# Fitting a minibinder to ribose-5-phosphate isomerase B

How can a small protein cover exposed aromatic and aliphatic side chains while accommodating the charges around them? This site on bacterial allose-6-phosphate isomerase, also called ribose-5-phosphate isomerase B, poses that problem: tyrosine, isoleucine and leucine lie among acidic and basic residues, on helices and loops.

Target sequence: MKYFIAADHAGIDIKKYVKELFESKGHEVEDLGPYSKDRVDYPDFAVKVCEKVLANKNSFGILICGSGIGMSMSANKFDGIRAALCHNEYSAKMAREHNDANIMCLGERVSGYGMIEAIIDSWLASSFEGGRHEQRVEKINALGKMGSCRR

Starting minibinder: GVEFDEEFMRWVRENPNLARLYREGEYEELEVIFRLMQRAREKGELEEFKAFIERVYARRFNQ

Backbone model:
Amino acid sequence: MKYFIAADHAGIDIKKYVKELFESKGHEVEDLGPYSKDRVDYPDFAVKVCEKVLANKNSFGILICGSGIGMSMSANKFDGIRAALCHNEYSAKMAREHNDANIMCLGERVSGYGMIEAIIDSWLASSFEGGRHEQRVEKINALGKMGSCRR
Amino acid sequence: GVEFDEEFMRWVRENPNLARLYREGEYEELEVIFRLMQRAREKGELEEFKAFIERVYARRFNQ
């Protein structure tokens, strides 16, 4: 599967190893930055990933910051994005199985390195179940359109 | 430009996959590992971090 990855300046180093973990499991990962430790604004990098995911059918995103919270808030402003803050195996599994999340958000300061590996394994082992979950996902998507219509 | 401390270099020498990075001149990559190690020390997660990195490079080199 195709993934797009970005971080803020706090997550730049761990982004390298998150990318390698996905690649080691057979996924193509494009790194959208940043590439230096200079201070950046995390919403700018959420934009980059969201735009790529929306432009590429069947693609996913990975966003990393200190807590993961700011990345998830930023990404979820985009119509068609379903970003999930994953903090353990269960949340990663549910994000995929029930919520059809297309972006994984990670907190470098929150999740330990073994937990990050477990989160990634759980996400990759899980797929959207469909069925009764489709209606709920459609309602989530509709909320994004309502926000756009209020301009 | 980062000066590796003795604890880091001992760990690198003792782990064949990390020693490979050093022999191959992958110093920028070792700098990333070193910065993450320092952060892991601050968080009290050093052993978890070392295990994580060892698994990454074992997988990368198929060992």

All structures and binding outcomes here come from computation, and none has been measured. Substitutions are always in the binder, and residues of the other chain are marked as the target's.

## Trial 1: V32N

Val32, on binder helix 3, rests against target Asp13. What happens when it becomes asparagine?

Prediction: Computed binding goes down, and no reliable pose emerges. A polar amide may suit this spot less than valine's compact hydrocarbon. The starting design stays.

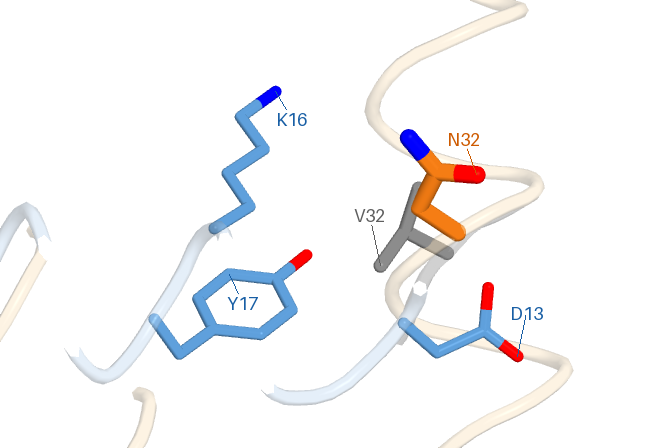
V32N near target Asp13, Lys16 and Tyr17, with the old side chain gray, the new one orange and target residues blue. The close-ups each come from a single predicted structure, whose polar contacts are dashed; the discussion ignores those that don't recur across predictions.

## Trial 2: L36F+R39M+F49Y

On helix 3, Leu36 touches target Asp13, Ile14 and Tyr17, and Arg39 pairs with target Glu108. On helix 4, Phe49 meets target Tyr113. How does replacing all three fare?

Prediction: The variant ranks worse and cannot be placed with confidence. Added bulk or the missing charge could be responsible, but their effects cannot be separated.

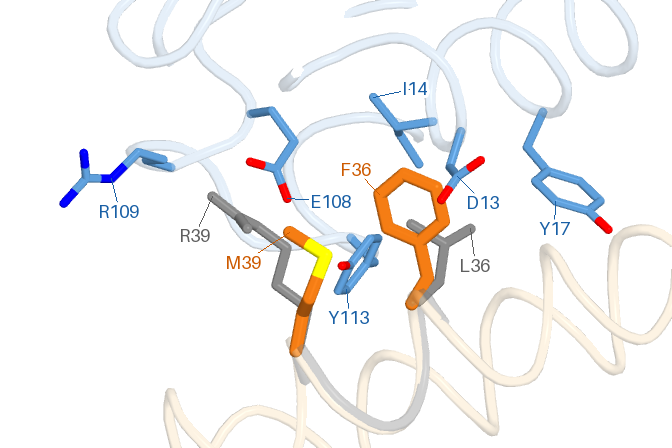
L36F+R39M laid onto the earlier pose, near target Ile14, Tyr17 and Glu108.

## Trial 3: V56I

Val56, on helix 4, lies against target Tyr17. What does isoleucine's extra carbon do?

Prediction: Predicted affinity rises. Ile56 keeps that contact and reaches target Glu20 and Leu21, while binder Ala40 now meets target Tyr113. The longer side chain probably fills space along the target helix. V56I is carried forward.

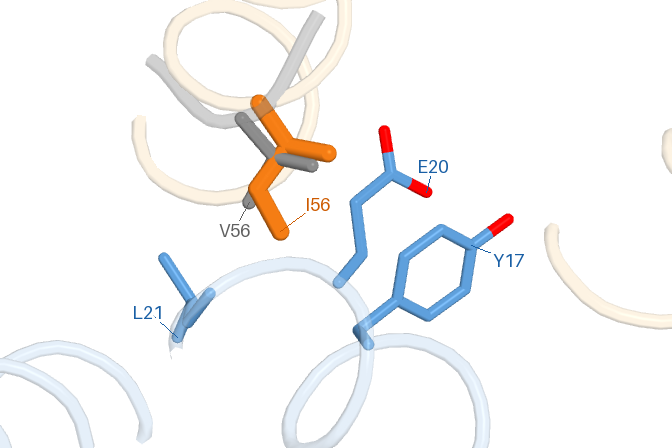
V56I with target Tyr17, Glu20 and Leu21.

## Trial 4: I33K+F52I+Y57M

Ile33, on helix 3, grazes target Tyr17. On helix 4, Phe52 contacts target Ile14, Tyr17, Leu21, Tyr113 and Glu117, and Tyr57 touches and hydrogen-bonds to target Tyr17. What follows from changing them together?

Prediction: The modelled interaction gets much stronger. Lys33 forms a salt bridge with target Glu20, Ile52 retains target Tyr17, Tyr113 and Glu117, and Met57 makes no lasting contact. Binder Leu36 gains target Tyr113, and binder Arg39 replaces Lys43 in bonding to the backbone of target Glu108.

The new charge pair and a smaller residue at 52 may let the helices settle better, though no single substitution can be credited. All three join the best design so far.

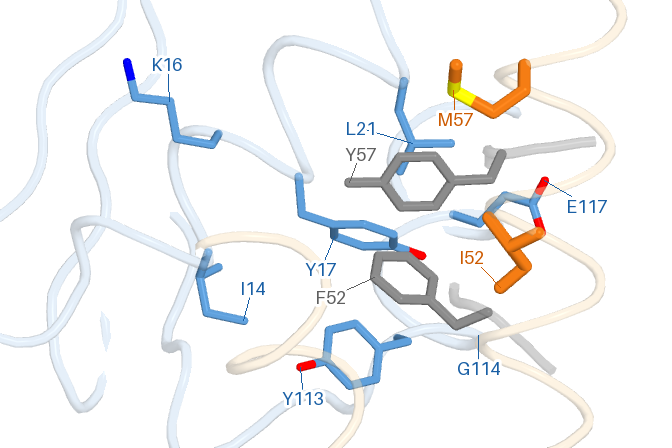
F52I+Y57M with target Tyr17, Leu21, Tyr113 and Glu117.

## Trial 5: L36I+E45L+F49W

Leu36 now sits among target Asp13, Ile14, Tyr17 and Tyr113. On helix 4, Glu45 hydrogen-bonds to the backbone of target Tyr113, a residue that binder Phe49 also touches. How do isoleucine, leucine and tryptophan compare?

Prediction: They are far inferior by the score, leaving no dependable pose. Leucine cannot make glutamate's side-chain hydrogen bond, and the altered shapes at 36 and 49 may also fit poorly.

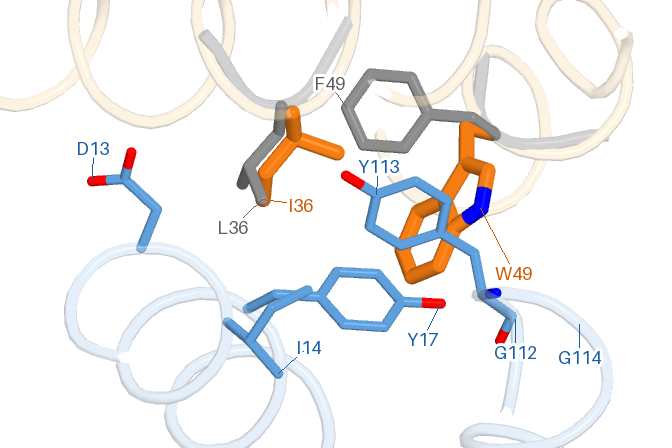
L36I+F49W laid onto the earlier pose, near target Ile14, Tyr17 and Tyr113.

## Trial 6: R39K

Arg39 touches target Ile14 and holds target Glu108 through a salt bridge and a backbone hydrogen bond. What changes with lysine?

Prediction: Computed binding holds about level, and arginine stays. Lys39 loses those interactions and only brushes target Ala10 and Tyr113, suggesting that they contribute little overall.

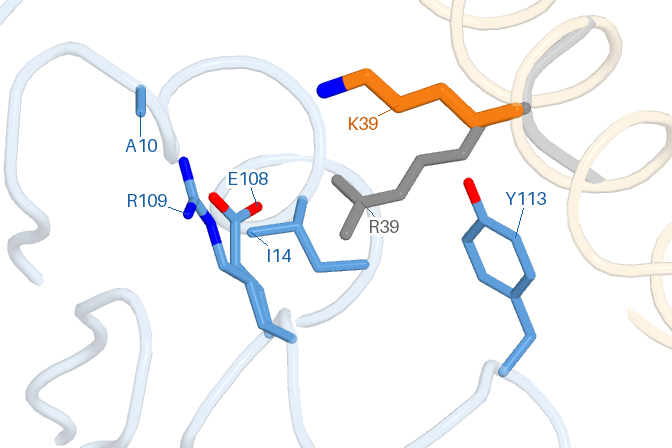
R39K with target Ala10, Ile14, Glu108 and Tyr113.

## Trial 7: R59Q

Arg59, late in helix 4, touches target Ser24 near the like charge of target Lys25. What does neutral glutamine do?

Prediction: The ranking is essentially unchanged, so the substitution is not kept. Gln59 still meets target Ser24, and any repulsion it relieves is probably weak.

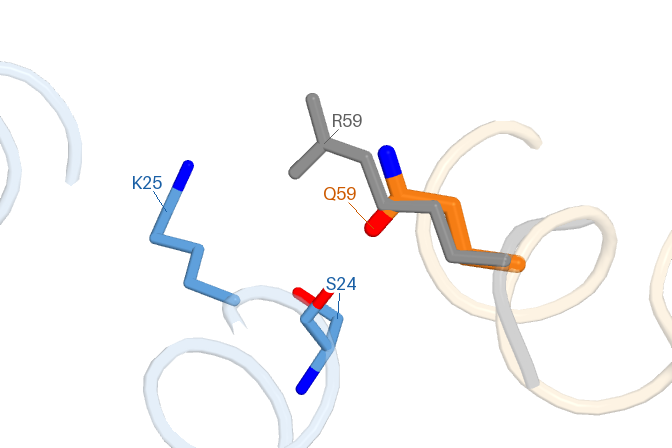
R59Q with target Ser24 and Lys25.

## Trial 8: E48T

Glu48, on helix 4, lies against target Gly114. How does the shorter threonine fare?

Prediction: Predicted affinity stays about the same, and Glu48 remains. Thr48 hardly reaches the glycine, but binder Glu45 gains contact with target Gly112 and Tyr113 and bonds to the backbone of target Gly114, perhaps compensating.

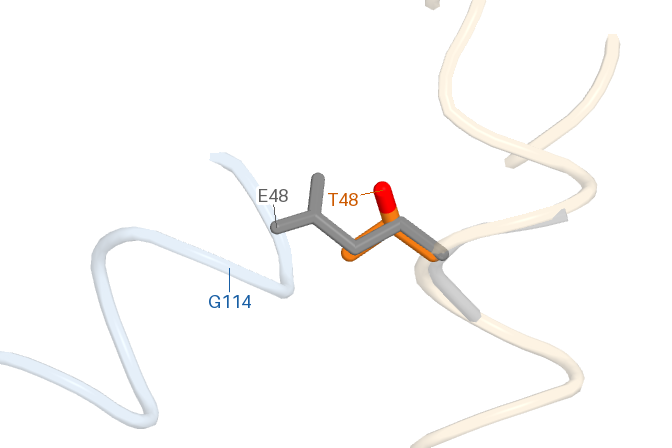
E48T beside target Gly114.

## Trial 9: E48F

What if the same Glu48, facing target Gly114, becomes phenylalanine?

Prediction: Computed binding goes down sharply. Phe48 finds no stable partner, although binder Glu45 gains target Gly112. Since threonine is tolerated, the ring's bulk or hydrophobicity is a likelier cause than the lost charge.

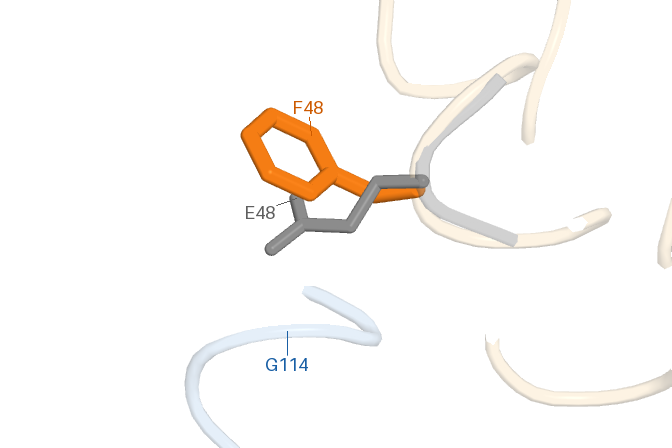
E48F beside target Gly114.

## Trial 10: V32L+R59K+R60N

Val32 contacts target Asp13 and Lys16, Arg59 meets target Ser24, and neighboring Arg60 skims target Glu20. What comes of substituting all three?

Prediction: The modelled interaction gets weaker. Leu32 and Lys59 keep those partners, and Asn60 reaches target Ser24. However, binder Arg35 no longer nestles against target Asp13, and binder Leu36 loses target Ile14. The larger leucine may nudge helix 3, though its effect is not isolated.

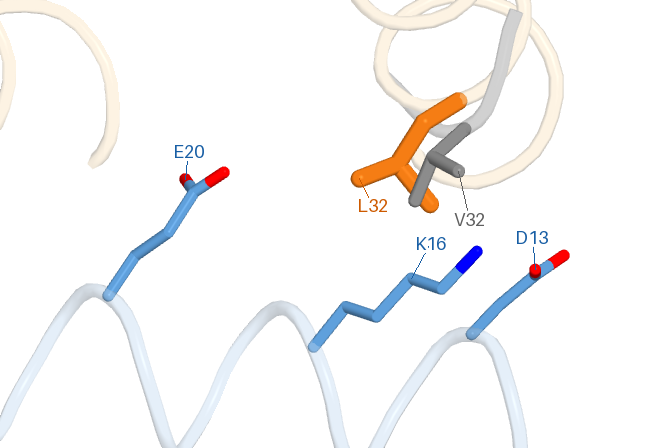
V32L with target Asp13, Lys16 and Glu20.

## Trial 11: E45R

Glu45 hydrogen-bonds to the backbone of target Tyr113. What does reversing its charge do?

Prediction: The design ranks far worse. It adopts a different pose, with Arg45 paired to target Glu20. The original carboxylate probably helps locate the binder by accepting a backbone hydrogen bond, which arginine's side chain cannot do.

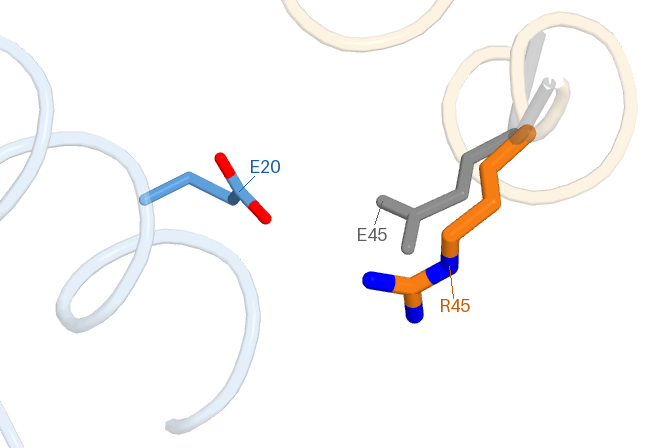
E45R near target Glu20, with the old binder laid onto the new pose.

## Trial 12: E48K+F49Y+I56L

Along helix 4, Glu48 meets target Gly114, Phe49 meets target Tyr113, and Ile56 spans target Glu20, Leu21 and Ser24. How does this set of replacements compare?

Prediction: Predicted affinity falls steeply. The new residues keep their partners, except that Leu56 misses target Ser24. Binder Leu36 loses target Tyr17, and binder Lys43 takes over from Arg39 at the backbone of target Glu108. These modest shifts do not clearly explain so large a drop.

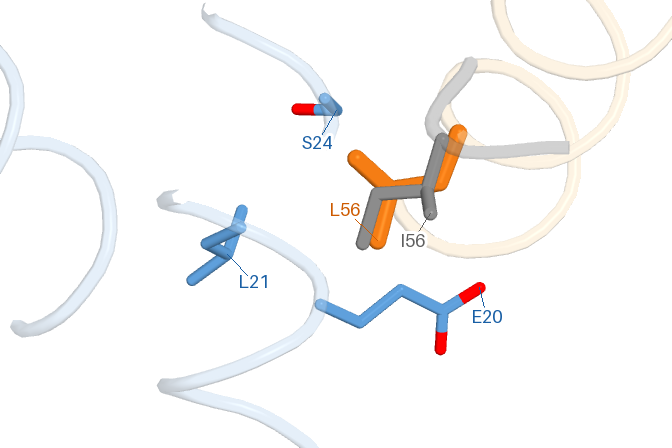
I56L with target Glu20, Leu21 and Ser24.

## Trial 13: R59S

Arg59 lies against target Ser24, close to target Lys25. What happens with a small serine?

Prediction: Computed binding is about unchanged, and Arg59 stays. Ser59 keeps the contact and adds a hydrogen bond to the backbone of target Ser24, which may merely replace a bond to water.

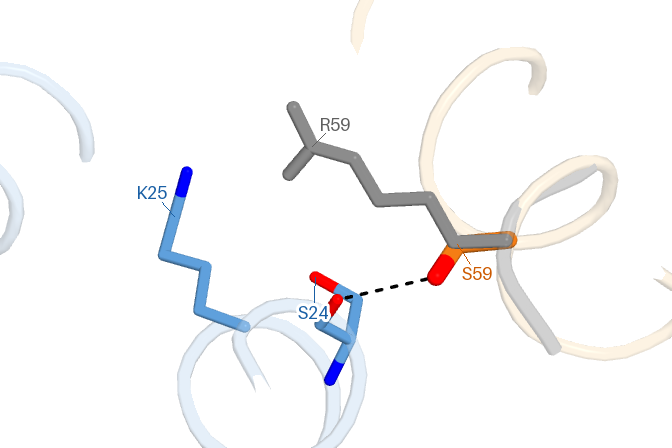
R59S with target Ser24 and Lys25.

## Trial 14: R39P+A40E+E45Q

Arg39 engages target Ile14 and Glu108, Ala40 touches target Tyr113, and Glu45 bonds to that tyrosine's backbone. What do proline, glutamate and glutamine bring?

Prediction: The result is far inferior by the score, with no trustworthy pose. Proline may distort helix 3, Glu40 may crowd the tyrosine, and Gln45 may weaken the backbone bond.

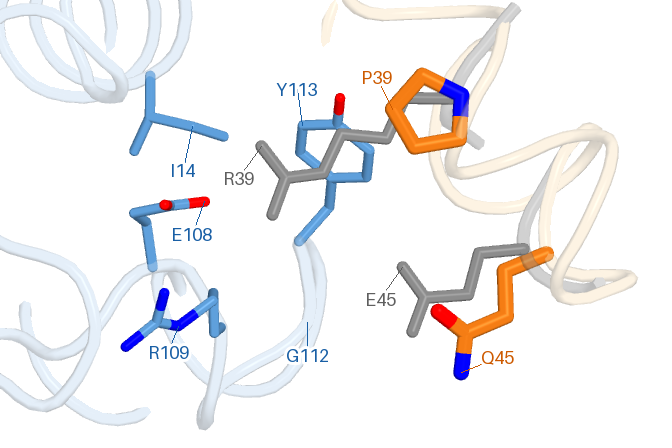
R39P+E45Q laid onto the earlier pose, near target Ile14, Glu108 and Tyr113.

## Trial 15: R55M

Arg55, on helix 4, forms a salt bridge with target Glu117. How does uncharged methionine fare?

Prediction: Predicted affinity falls. Met55 makes only glancing contact with target Leu21 and Glu117, apparently too little to replace the charge pair.

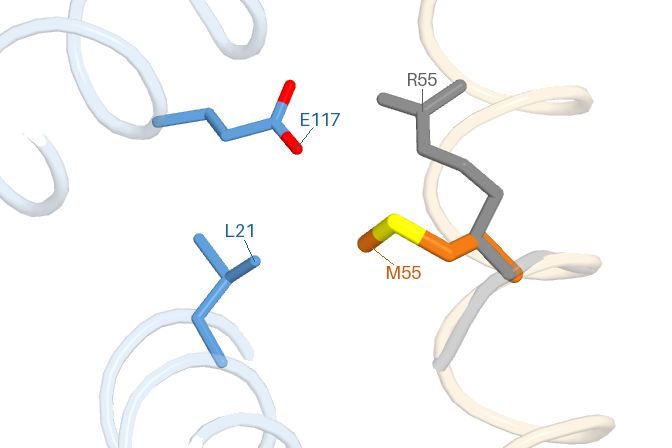
R55M with target Leu21 and Glu117.

## Trial 16: E29R

Glu29, on helix 3, sits near the like charge of target Glu20. What happens when it turns positive?

Prediction: The modelled interaction gets much weaker. The binder shifts, Arg29 only grazes target Gly114 and Glu117, and binder Glu45 loses its bond to target Tyr113. The added positive charge may favor a poorer placement on this acidic surface.

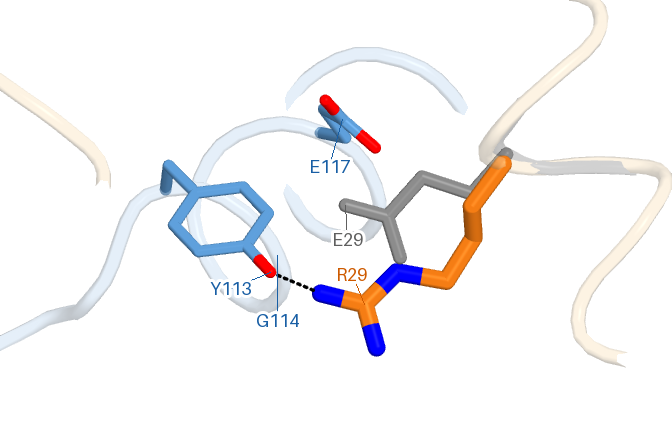
E29R near target Tyr113, Gly114 and Glu117, with the old binder laid onto the new pose.

## Trial 17: I52G+I53L+R59Q

Ile52 contacts target Tyr17, Tyr113 and Glu117, Ile53 touches target Tyr17, and Arg59 meets target Ser24. What do these helix 4 substitutions do?

Prediction: The variant ranks worse. Gly52 scarcely reaches target Tyr17 and Glu117, while Leu53 and Gln59 keep their partners. R59Q alone is neutral, so suspicion falls on the other two, especially glycine, which removes packing and tends to loosen helices.

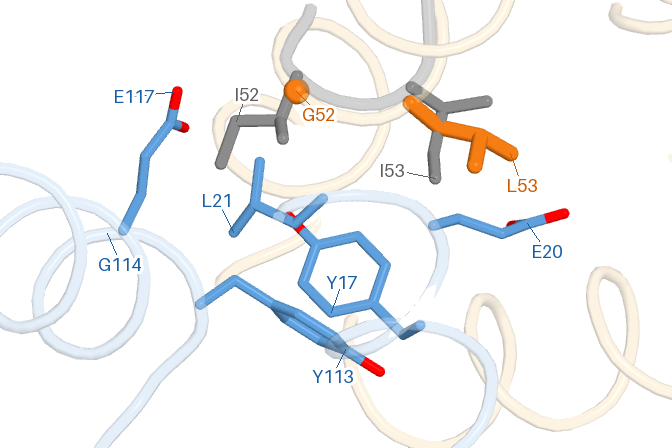
I52G+I53L with target Tyr17, Tyr113 and Glu117.

## Trial 18: K33Y+E48Y+R59D

Lys33 pairs with target Glu20, Glu48 touches target Gly114, and Arg59 touches target Ser24. How do two tyrosines and an aspartate compare?

Prediction: Computed binding goes far down, and the pose is uncertain. Losing the salt bridge may contribute, as may a ring at 48, which would echo E48F.

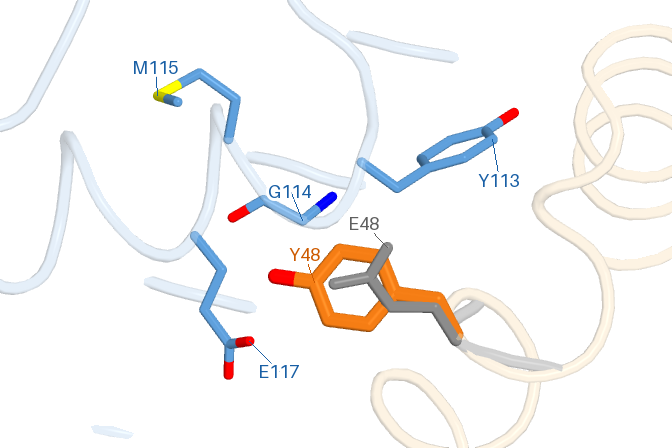
E48Y laid onto the earlier pose, near target Tyr113, Gly114 and Met115.

## The final design: I33K+F52I+V56I+Y57M

The best design overall comes from trial 4 and ranks far better than the start, with a confidently predicted interface.

Final sequence: GVEFDEEFMRWVRENPNLARLYREGEYEELEVKFRLMQRAREKGELEEFKAIIERIMARRFNQ

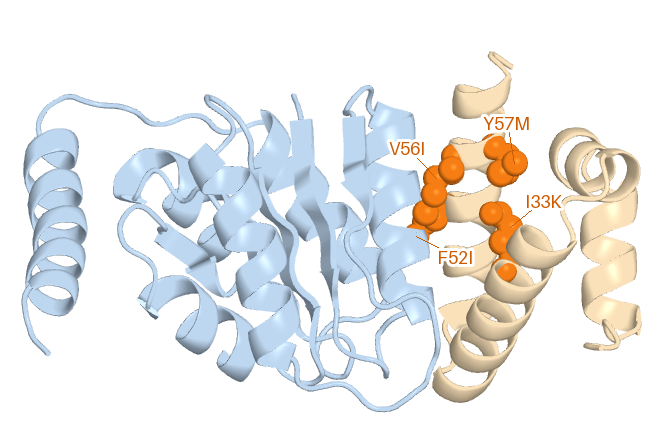
The final complex, with the target pale blue, the binder pale orange and side chains that differ from the start as orange spheres.

## What does this target want from a binder?

The predictions favor a hydrophobic face over target Ile14, Tyr17, Leu21 and Tyr113, supplied by binder Leu36, Ala40, Phe49, Ile52, Ile53 and Ile56. Of these, only isoleucine at 56 has a benefit shown in isolation. Nearby, compact Val32 is preferred to asparagine.

Around that face, they favor positive side chains at binder positions 33 and 55, opposite target Glu20 and Glu117, although Lys33 is tested only in combinations. They also favor a hydrogen-bond acceptor, binder Glu45, at the backbone of target Tyr113. Binder position 59 tolerates glutamine or serine, 39 tolerates lysine, and 48 tolerates threonine.

The predictions argue against arginine at 29 or 45, an aromatic ring at 48, and removing the charge at 55. Less directly, combined trials caution against proline or glycine in the contact helices and larger rings at 36 and 49.